# Side-chain swaps in a minibinder for a Bacillota nucleotidyltransferase domain-containing protein

Target sequence: MEQAIWEELAEGMANILGDKLEAVILYGSYARGTQDAESDIDIALILRGKPDRNTADHLQDFLTDMDIKHGKLFSVVDIDADRFVRLQNVLPFYRNIQTEGVVLWKTA

Starting binder, 67 residues: ESPLKALLRPYIKGYRELALEARKTKSPALYYALRPLRRIIRFLIELVREEEEEEEEEEEEEEEEED

The two are predicted to dock like this:
């Protein structure tokens, strides 16, 4: 059940974002297995640059549809791929994603 | 907790409640209302993240200055 949700999320994001998408990483309570019924689904979106306005709008509409379909909030934070690599062992937030995160999708 | 983060929390709660209602009722009006609301929430999340990253960077700079 949850694996199908992760596949649906990652496939949709990859289709919308194309070459800009470096990785989709699940973090927070769902990655730790400590989630409850009120928990948001925390997603770090590692991007190679900013998508254009039309692409960004499309992604938000897709995420709204996912929120409604699954009765959850997909709480997405965009992280620049270059910053993520440079600062992954410096900024606590990036370090936590690196250490506890579950990679749902990664570019080849 | 920052004031922006405290402000954001009730908007997230309201969004979730409306999303659950939209799922239950299949109301097209609620589906359409949720889209702009999500964009507002994303904007606020971005502001919170920018503030937190500035604080983290300032803490790292302070640590680097100590011997």
């Amino acid at each position: 059940m949850e694996q199908a949700i992760w596949e649906e999320l990652a496939e949709g994001m990859a289709n919308i974002l194309g070459d800009k998408l470096e990785a989709v990483i699940l973090y927070g309570s769902y990655a730790r297995g400590t989630q409850d019924a009120e928990s948001d689904i925390d997603i770090a979106l590692i991007l190679r640059g900013k998508p254009d306005r039309n692409t960004a709008d499309h992604l938000q509409d897709f995420l709204t549809d996912m929120d409604i379909k699954h009765g959850k909030l997909f709480s997405v934070v965009d992280i620049d791929a270059d910053r993520f690599v440079r600062l992954q062992n410096v900024l606590p937030f990036y370090r936590n994603i690196q250490t506890e995160g579950v990679v749902l999708w990664k570019t080849a | 907790e920052s004031p922006l983060k405290a402000l954001l929390r009730p908007y997230i709660k309201g969004y979730r409640e409306l999303a659950l209602e939209a799922r239950k009722t299949k109301s097209p009006a609620l589906y359409y209302a949720l889209r702009p609301l999500r964009r507002i929430i994303r904007f606020l999340i971005e502001l919170v993240r920018e503030e937190e990253e500035e604080e983290e960077e300032e803490e790292e700079e302070e640590e680097e200055e100590e011997d």

The site includes an acid-rich helical stretch of the target (D57 to H70), a strand (F74 to I79), and a patch around R83 and L91 to Y94. The binder's second helix runs across all three, while its first helix reaches target D40 and the region from D67 to L73.

All structures and outcomes here come from computation, not experiment. Each variant is built on the best design so far, called the incumbent, and compared with it. Swaps always refer to binder positions.

## I45Q

Does I45Q raise binding?

Prediction: It does, and the variant becomes the incumbent.

In the second helix, I45 only grazes target S75 and V77, and Q45 only grazes S75 and V76. The new contacts appear in the first helix: binder A22 packs against target I68, while binder R23 hydrogen-bonds to the I68 backbone and touches G71. A polar amide may suit a partly exposed spot beside a strand, but its own contacts do not explain the gain.

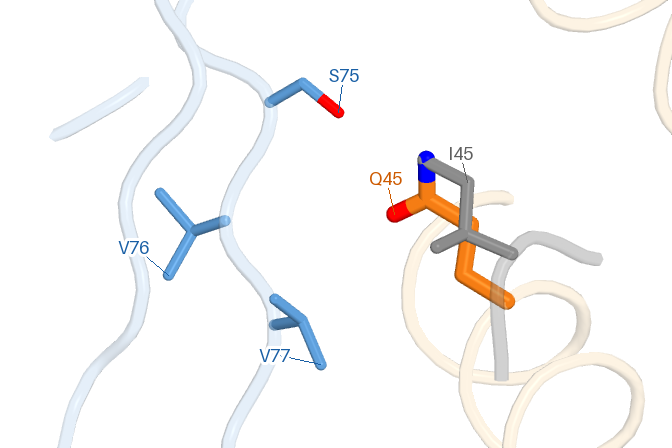
I45Q beside target S75, V76 and V77, with the old side chain gray, the new one orange and target residues blue. Here and below, any dashes link polar atoms that lie close in one sampled model; a bond that most other predictions lack is treated as absent in the text.

## R35L, R49Y and D67Q

Is binding better after R35L, R49Y and D67Q together, or not?

Prediction: Better, yes. All three swaps carry forward.

L35 keeps the arginine's packing against target D61 and T64 but gives up its salt bridge to D65. Binder Y31 now hydrogen-bonds to D65 and packs on T64. Y49 stays on target V77 and loses F93, whose backbone gains a hydrogen bond from binder E56. Binder position 67, in a loop, has no lasting contact either way. Leucine and tyrosine may cover nonpolar surface at less cost than flexible, charged arginines, though no single swap can take the credit.

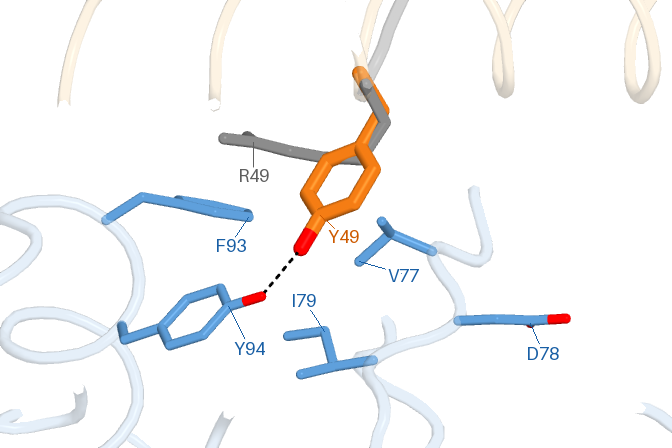
R49Y with target V77, D78, I79, F93 and Y94.

## Y31W and E56Q

If Y31W and E56Q are made, does binding suffer?

Prediction: Yes, binding suffers, and the incumbent stays.

W31 still hydrogen-bonds to target D65 and touches I68, but its larger ring packs on D65 instead of T64. Further along the second helix, Q56 keeps target P92 and loses both the packing and the backbone hydrogen bond that E56 makes with F93. Either change could account for the drop.

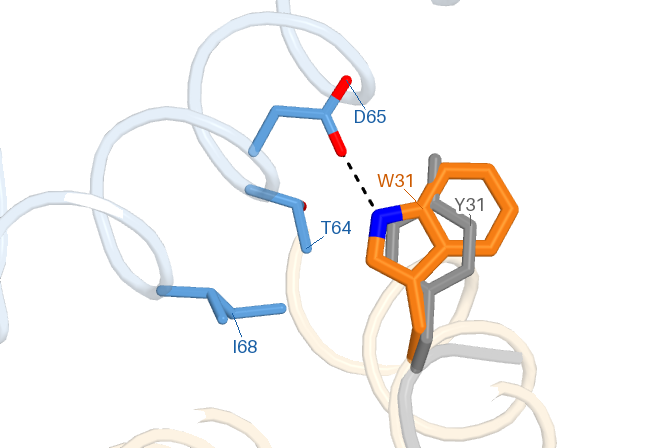
Y31W with target T64, D65 and I68.

## F43G and E53T

Do F43G and E53T leave binding increased, decreased or unchanged?

Prediction: Decreased. Neither swap is kept.

Binder E53 forms a salt bridge with target R83, hydrogen-bonds to Y94 and packs against L91. Threonine, short and uncharged, merely brushes R83 and L91. Position 43 has no stable target contact before or after, although glycine could loosen the second helix. This pair alone cannot separate the two effects.

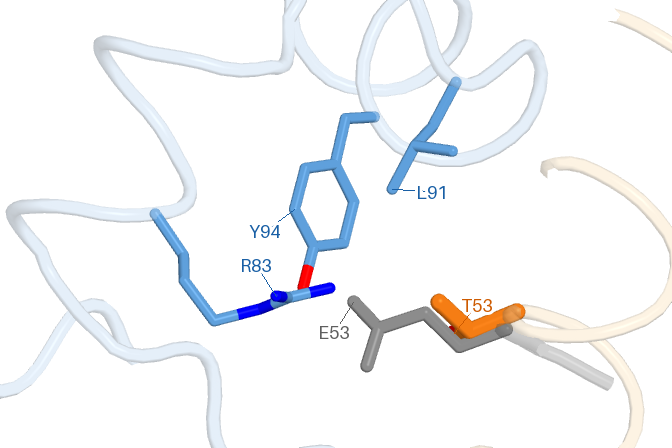
E53T with target R83, L91 and Y94.

## E53T

Is E53T by itself an upgrade over the incumbent?

Prediction: No, it is a downgrade, and it is set aside.

With binder F43 intact, T53 again forfeits the salt bridge to target R83 and the hydrogen bond to Y94. Binder I12 picks up packing on target L73, without making up the difference. E53T is therefore enough to lower predicted binding, probably because this spot calls for glutamate's reach and charge.

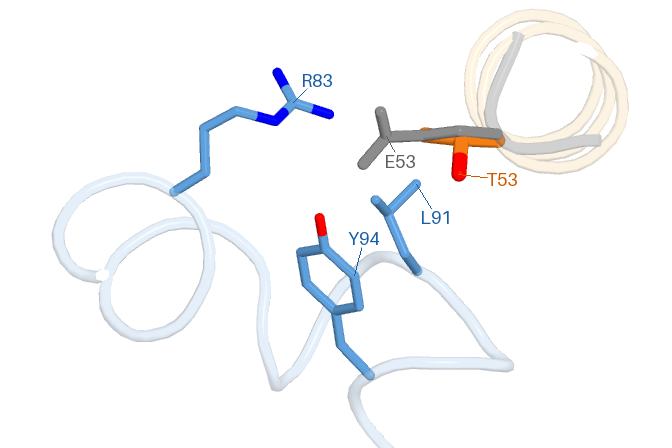
The single swap E53T beside target R83, L91 and Y94.

## R38H

Does the R38H variant bind more tightly than the incumbent?

Prediction: No, far less tightly. The incumbent stands.

From the second helix, binder R38 lies against target L63 and T64, forms a salt bridge with D67, and hydrogen-bonds to Q60 and the F74 backbone. With histidine, the model finds no reliable placement for the binder. A short, mostly neutral ring presumably cannot span those partners or balance the aspartate's charge.

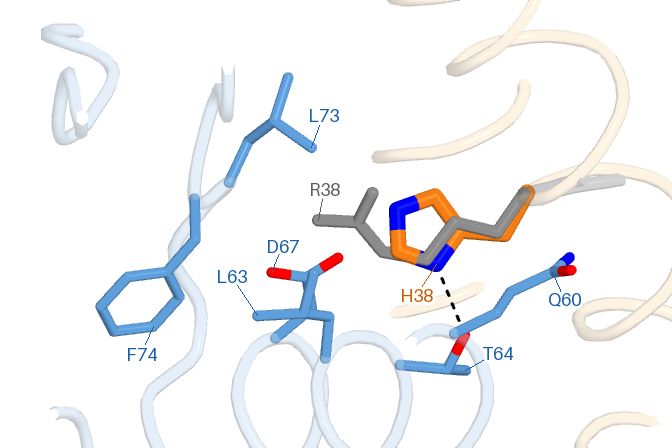
R38H with target Q60, L63, T64, D67, L73 and F74.

## E53Y

Does E53Y raise binding?

Prediction: It doesn't; it lowers it sharply, so E53 stays.

The variant yields no trustworthy complex, so the tyrosine's contacts are unknown. It has the length that threonine lacks, but no negative charge for target R83, and its ring may crowd L91 and Y94. Both replacements point to the value of the carboxylate.

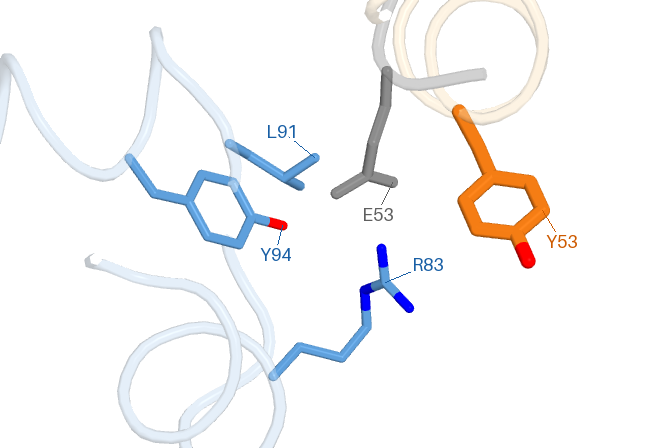
E53Y, laid onto the earlier design's pose, with target R83, L91 and Y94.

## L34I

Is binding better after L34I, or not?

Prediction: It's worse, and the swap is dropped.

Binder L34 packs against target I68, and isoleucine touches T64 as well. Its neighbours lose out, however: binder R38 gives up its hydrogen bond to target Q60 and its packing on T64, and binder R23 leaves H70. Branching close to the helix backbone may nudge these side chains out of place.

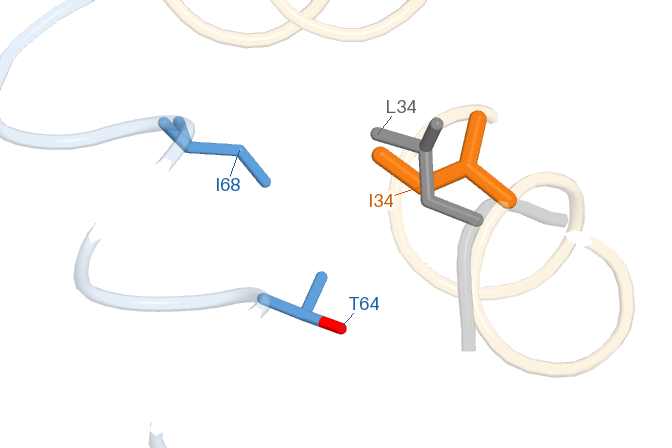
L34I with target T64 and I68.

## Y15W, R23Q and R39Y

If Y15W, R23Q and R39Y are made, does binding suffer?

Prediction: Yes, severely. None of them carries forward.

In the incumbent's first helix, Y15 hydrogen-bonds to target D67 and packs on L73, while R23 hydrogen-bonds to the backbone of I68 and K69. In the second helix, R39 forms salt bridges with target D57 and D61. The variant has no dependable bound structure. Removing a hydroxyl and two positive charges near an acidic helix is a plausible cause, but the blame cannot be divided.

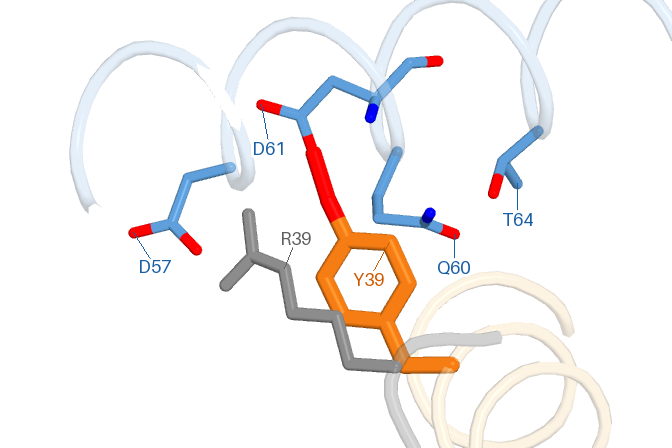
R39Y with target D57, Q60, D61 and T64.

## R38Q

Does R38Q leave binding increased, decreased or unchanged?

Prediction: Greatly decreased. The incumbent keeps R38.

As with histidine, the binder cannot be placed with confidence. Glutamine is flexible and donates hydrogen bonds, yet it is shorter than arginine and neutral. Polarity alone seems insufficient to link target D67, Q60 and the F74 backbone.

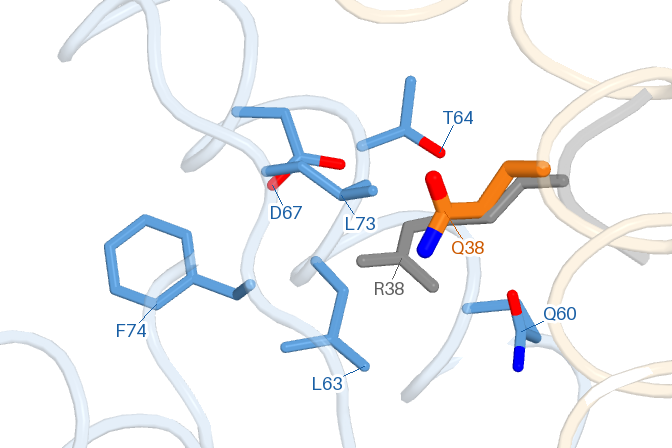
R38Q with target Q60, L63, T64, D67, L73 and F74.

## E57W

Is E57W an upgrade over the incumbent?

Prediction: No, it is a sideways move, and it is not adopted.

Binder E57, late in the second helix, forms a salt bridge with target R83 and touches L91. Tryptophan trades the salt bridge for a nonpolar patch of L87, V90 and L91. Among the shifts elsewhere, binder E53 loses its hydrogen bond to target Y94 and binder I12 gains L73. The gains and losses appear to cancel.

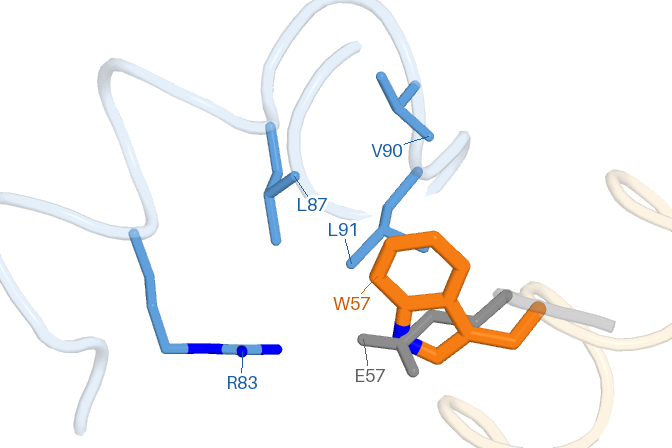
E57W with target R83, L87, V90 and L91.

## L20A and R42A

Does the variant with L20A and R42A bind more tightly than the incumbent?

Prediction: Yes, more tightly. It becomes the new incumbent.

In the first helix, A20 loses the leucine's contact with target G71. In the second, A42 still touches Q60 but has no salt bridge to D78. Binder R38 now packs on target Q60 instead of hydrogen-bonding to it, and binder E56 loses its bond to the F93 backbone. These contacts do not explain the improvement. Alanine favors helices and may let the surfaces settle together, but neither swap is tested alone.

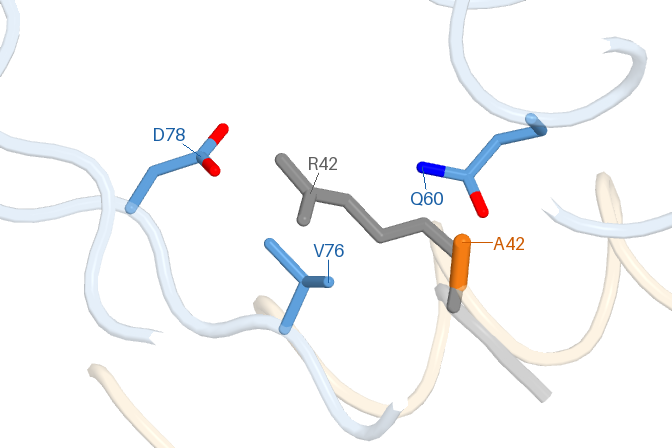
R42A with target Q60, V76 and D78.

## R16Q and L35V

Do R16Q and L35V raise binding?

Prediction: They don't; they lower it, and both are discarded.

In the first helix, Q16 replaces a salt bridge to target D40 with a neutral hydrogen bond and adds packing on L73. V35 scarcely reaches target D61 and T64, where leucine packs, and binder R38 loses its packing on Q60. The missing charge, the shorter side chain or both may be responsible.

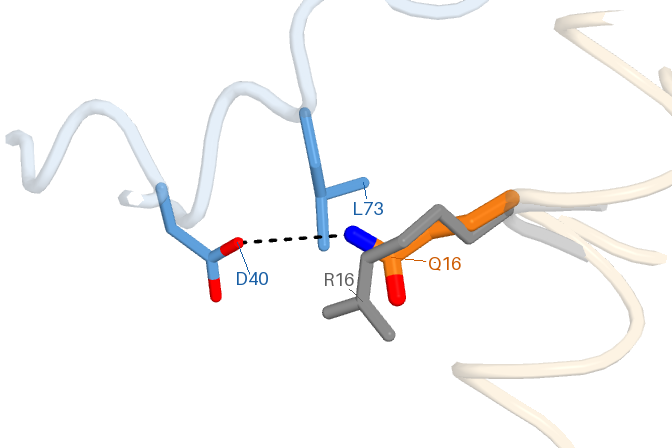
R16Q with target D40 and L73.

## E53T on the design carrying A20 and A42

Is binding better after E53T in this setting, or not?

Prediction: It's worse again, and the incumbent holds.

Here binder E53 both packs against and hydrogen-bonds to target Y94, alongside its salt bridge to R83. Threonine leaves only glancing contact with R83 and L91. The preference for glutamate survives the changes elsewhere in the binder.

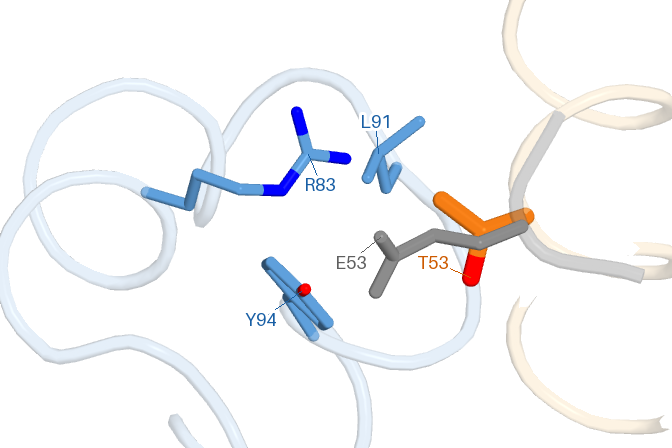
E53T in this design, with target R83, L91 and Y94.

## K5Q, I41V and E46Q

If K5Q, I41V and E46Q are made, does binding suffer?

Prediction: No, binding improves. All three join the incumbent.

Binder positions 5 and 41 make no lasting target contact before or after. E46 has a salt bridge to target K50, but in the starting design it also sits close to the like-charged D78. Neutral Q46 gives up K50, packs against D78 and hydrogen-bonds to its backbone. Binder Q45 gains a hydrogen bond to target S75, and binder I12 and R16 pack on L73. An amide plausibly suits this acidic strand better, although E46Q is not isolated.

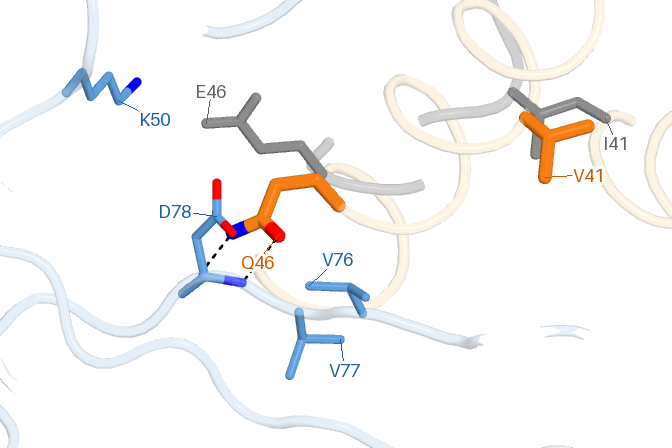
E46Q and I41V with target K50, V76, V77 and D78.

## Q46F, Y49F and E56R

Do Q46F, Y49F and E56R leave binding increased, decreased or unchanged?

Prediction: Decreased, by a wide margin. The incumbent is retained.

F46 cannot hydrogen-bond to the target's D78 backbone and makes no stable contact at all. F49 keeps target V77 and F93 but loses I79, which Y49 reaches in the incumbent. R56 only skims L91 and P92, without the glutamate's bond to the F93 backbone. Several neighbouring holds weaken at once, so no one swap can be singled out.

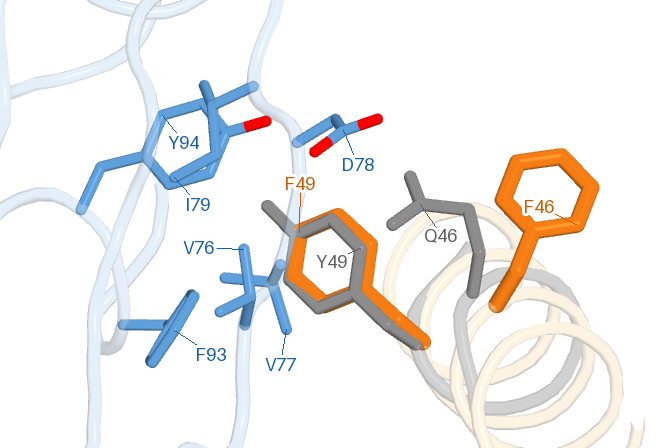
Y49F and Q46F with target V76, V77, D78, I79, F93 and Y94.

## R38H on the design carrying Q46

Is R38H an upgrade over this incumbent?

Prediction: No, it is a steep downgrade, and it is rejected.

Binder R38 now packs along target Q60, L63 and T64, still engaging D67 and the F74 backbone. Histidine again leaves the complex unresolved. The improvements elsewhere apparently cannot substitute for this arginine.

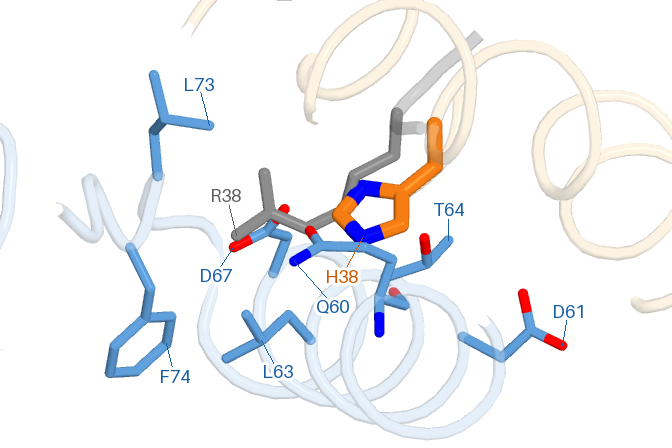
R38H, laid onto the earlier design's pose, with target Q60, D61, L63, T64, D67, L73 and F74.

## L35T

Does the L35T variant bind more tightly than the incumbent?

Prediction: No, less tightly, so L35 remains.

Threonine hardly meets target D61 and T64, and binder I12 and R16 lose their packing on L73. Valine shows the same local shortfall. Since one is polar and the other is not, their short, branched shape is the likelier problem.

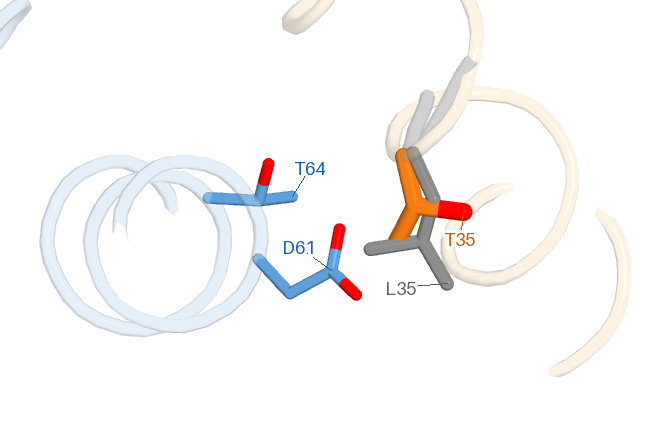
L35T with target D61 and T64.

## L34A

Does L34A raise binding?

Prediction: It doesn't; binding is about flat, and the incumbent stays.

Where leucine packs on target I68, alanine just brushes I68 and T64. Binder Y31 also loses I68, and binder Q45 loses its hydrogen bond to S75. That these losses cost so little suggests that position 34 needs little bulk, and that isoleucine's drawback lies in its shape.

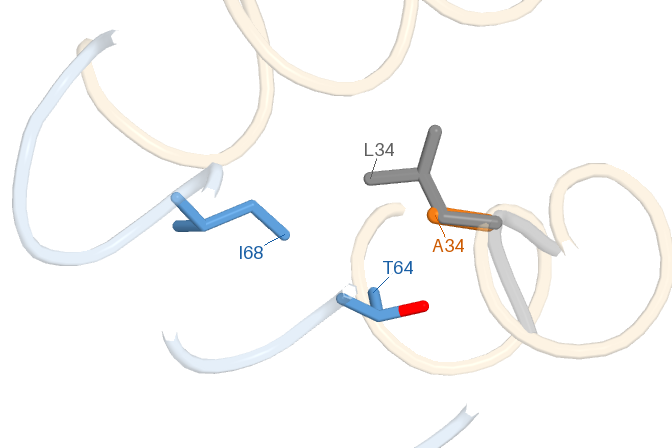
L34A with target T64 and I68.

## The best design

The best design carries K5Q, L20A, R35L, I41V, R42A, I45Q, E46Q, R49Y and D67Q. It is predicted to bind far better than the start, with a confidently modelled interface.

Final sequence: ESPLQALLRPYIKGYRELAAEARKTKSPALYYALLPLRRIVAFLQQLVYEEEEEEEEEEEEEEEEEQ

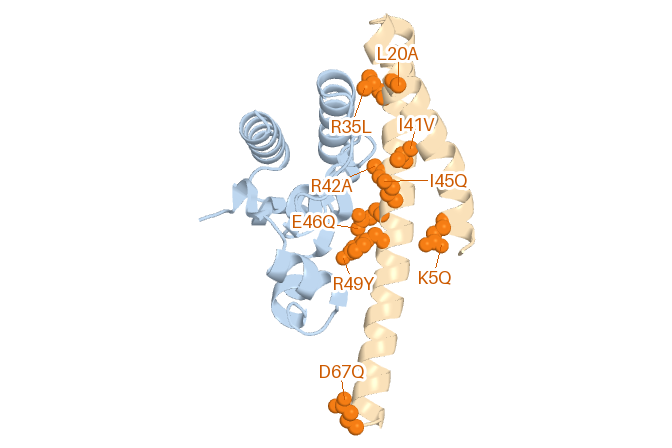
The whole final complex, with the target pale blue, the binder pale orange and side chains that differ from the start as orange spheres.

## What this target wants

The predictions most clearly favor two charged anchors on the binder: arginine at 38, reaching target D67 and the F74 backbone, and glutamate at 53, meeting target R83 and Y94. Every replacement tried at either position lowers predicted binding.

Along the target's acidic helix, they favor leucine at binder position 35, covering D61 and T64. Binder Y15, R16, R23, Y31 and R39 supply hydrogen bonds and salt bridges here and at target D40, though they are tested only in combinations.

Along the target strand, the favored binder has neutral amides at 45 and 46 and tyrosine at 49, over target V77, I79 and F93. Binder E56 reaches the F93 backbone just beyond. Of these, only Q45 is tested alone.

Salt bridges are not all needed, since predicted binding improves in variants that lose those at binder positions 35, 42 and 46. Position 57 tolerates tryptophan, and 34 tolerates alanine. The predictions argue against short, branched side chains at 35, isoleucine at 34, and above all any loss of the long, charged side chains at 38 and 53.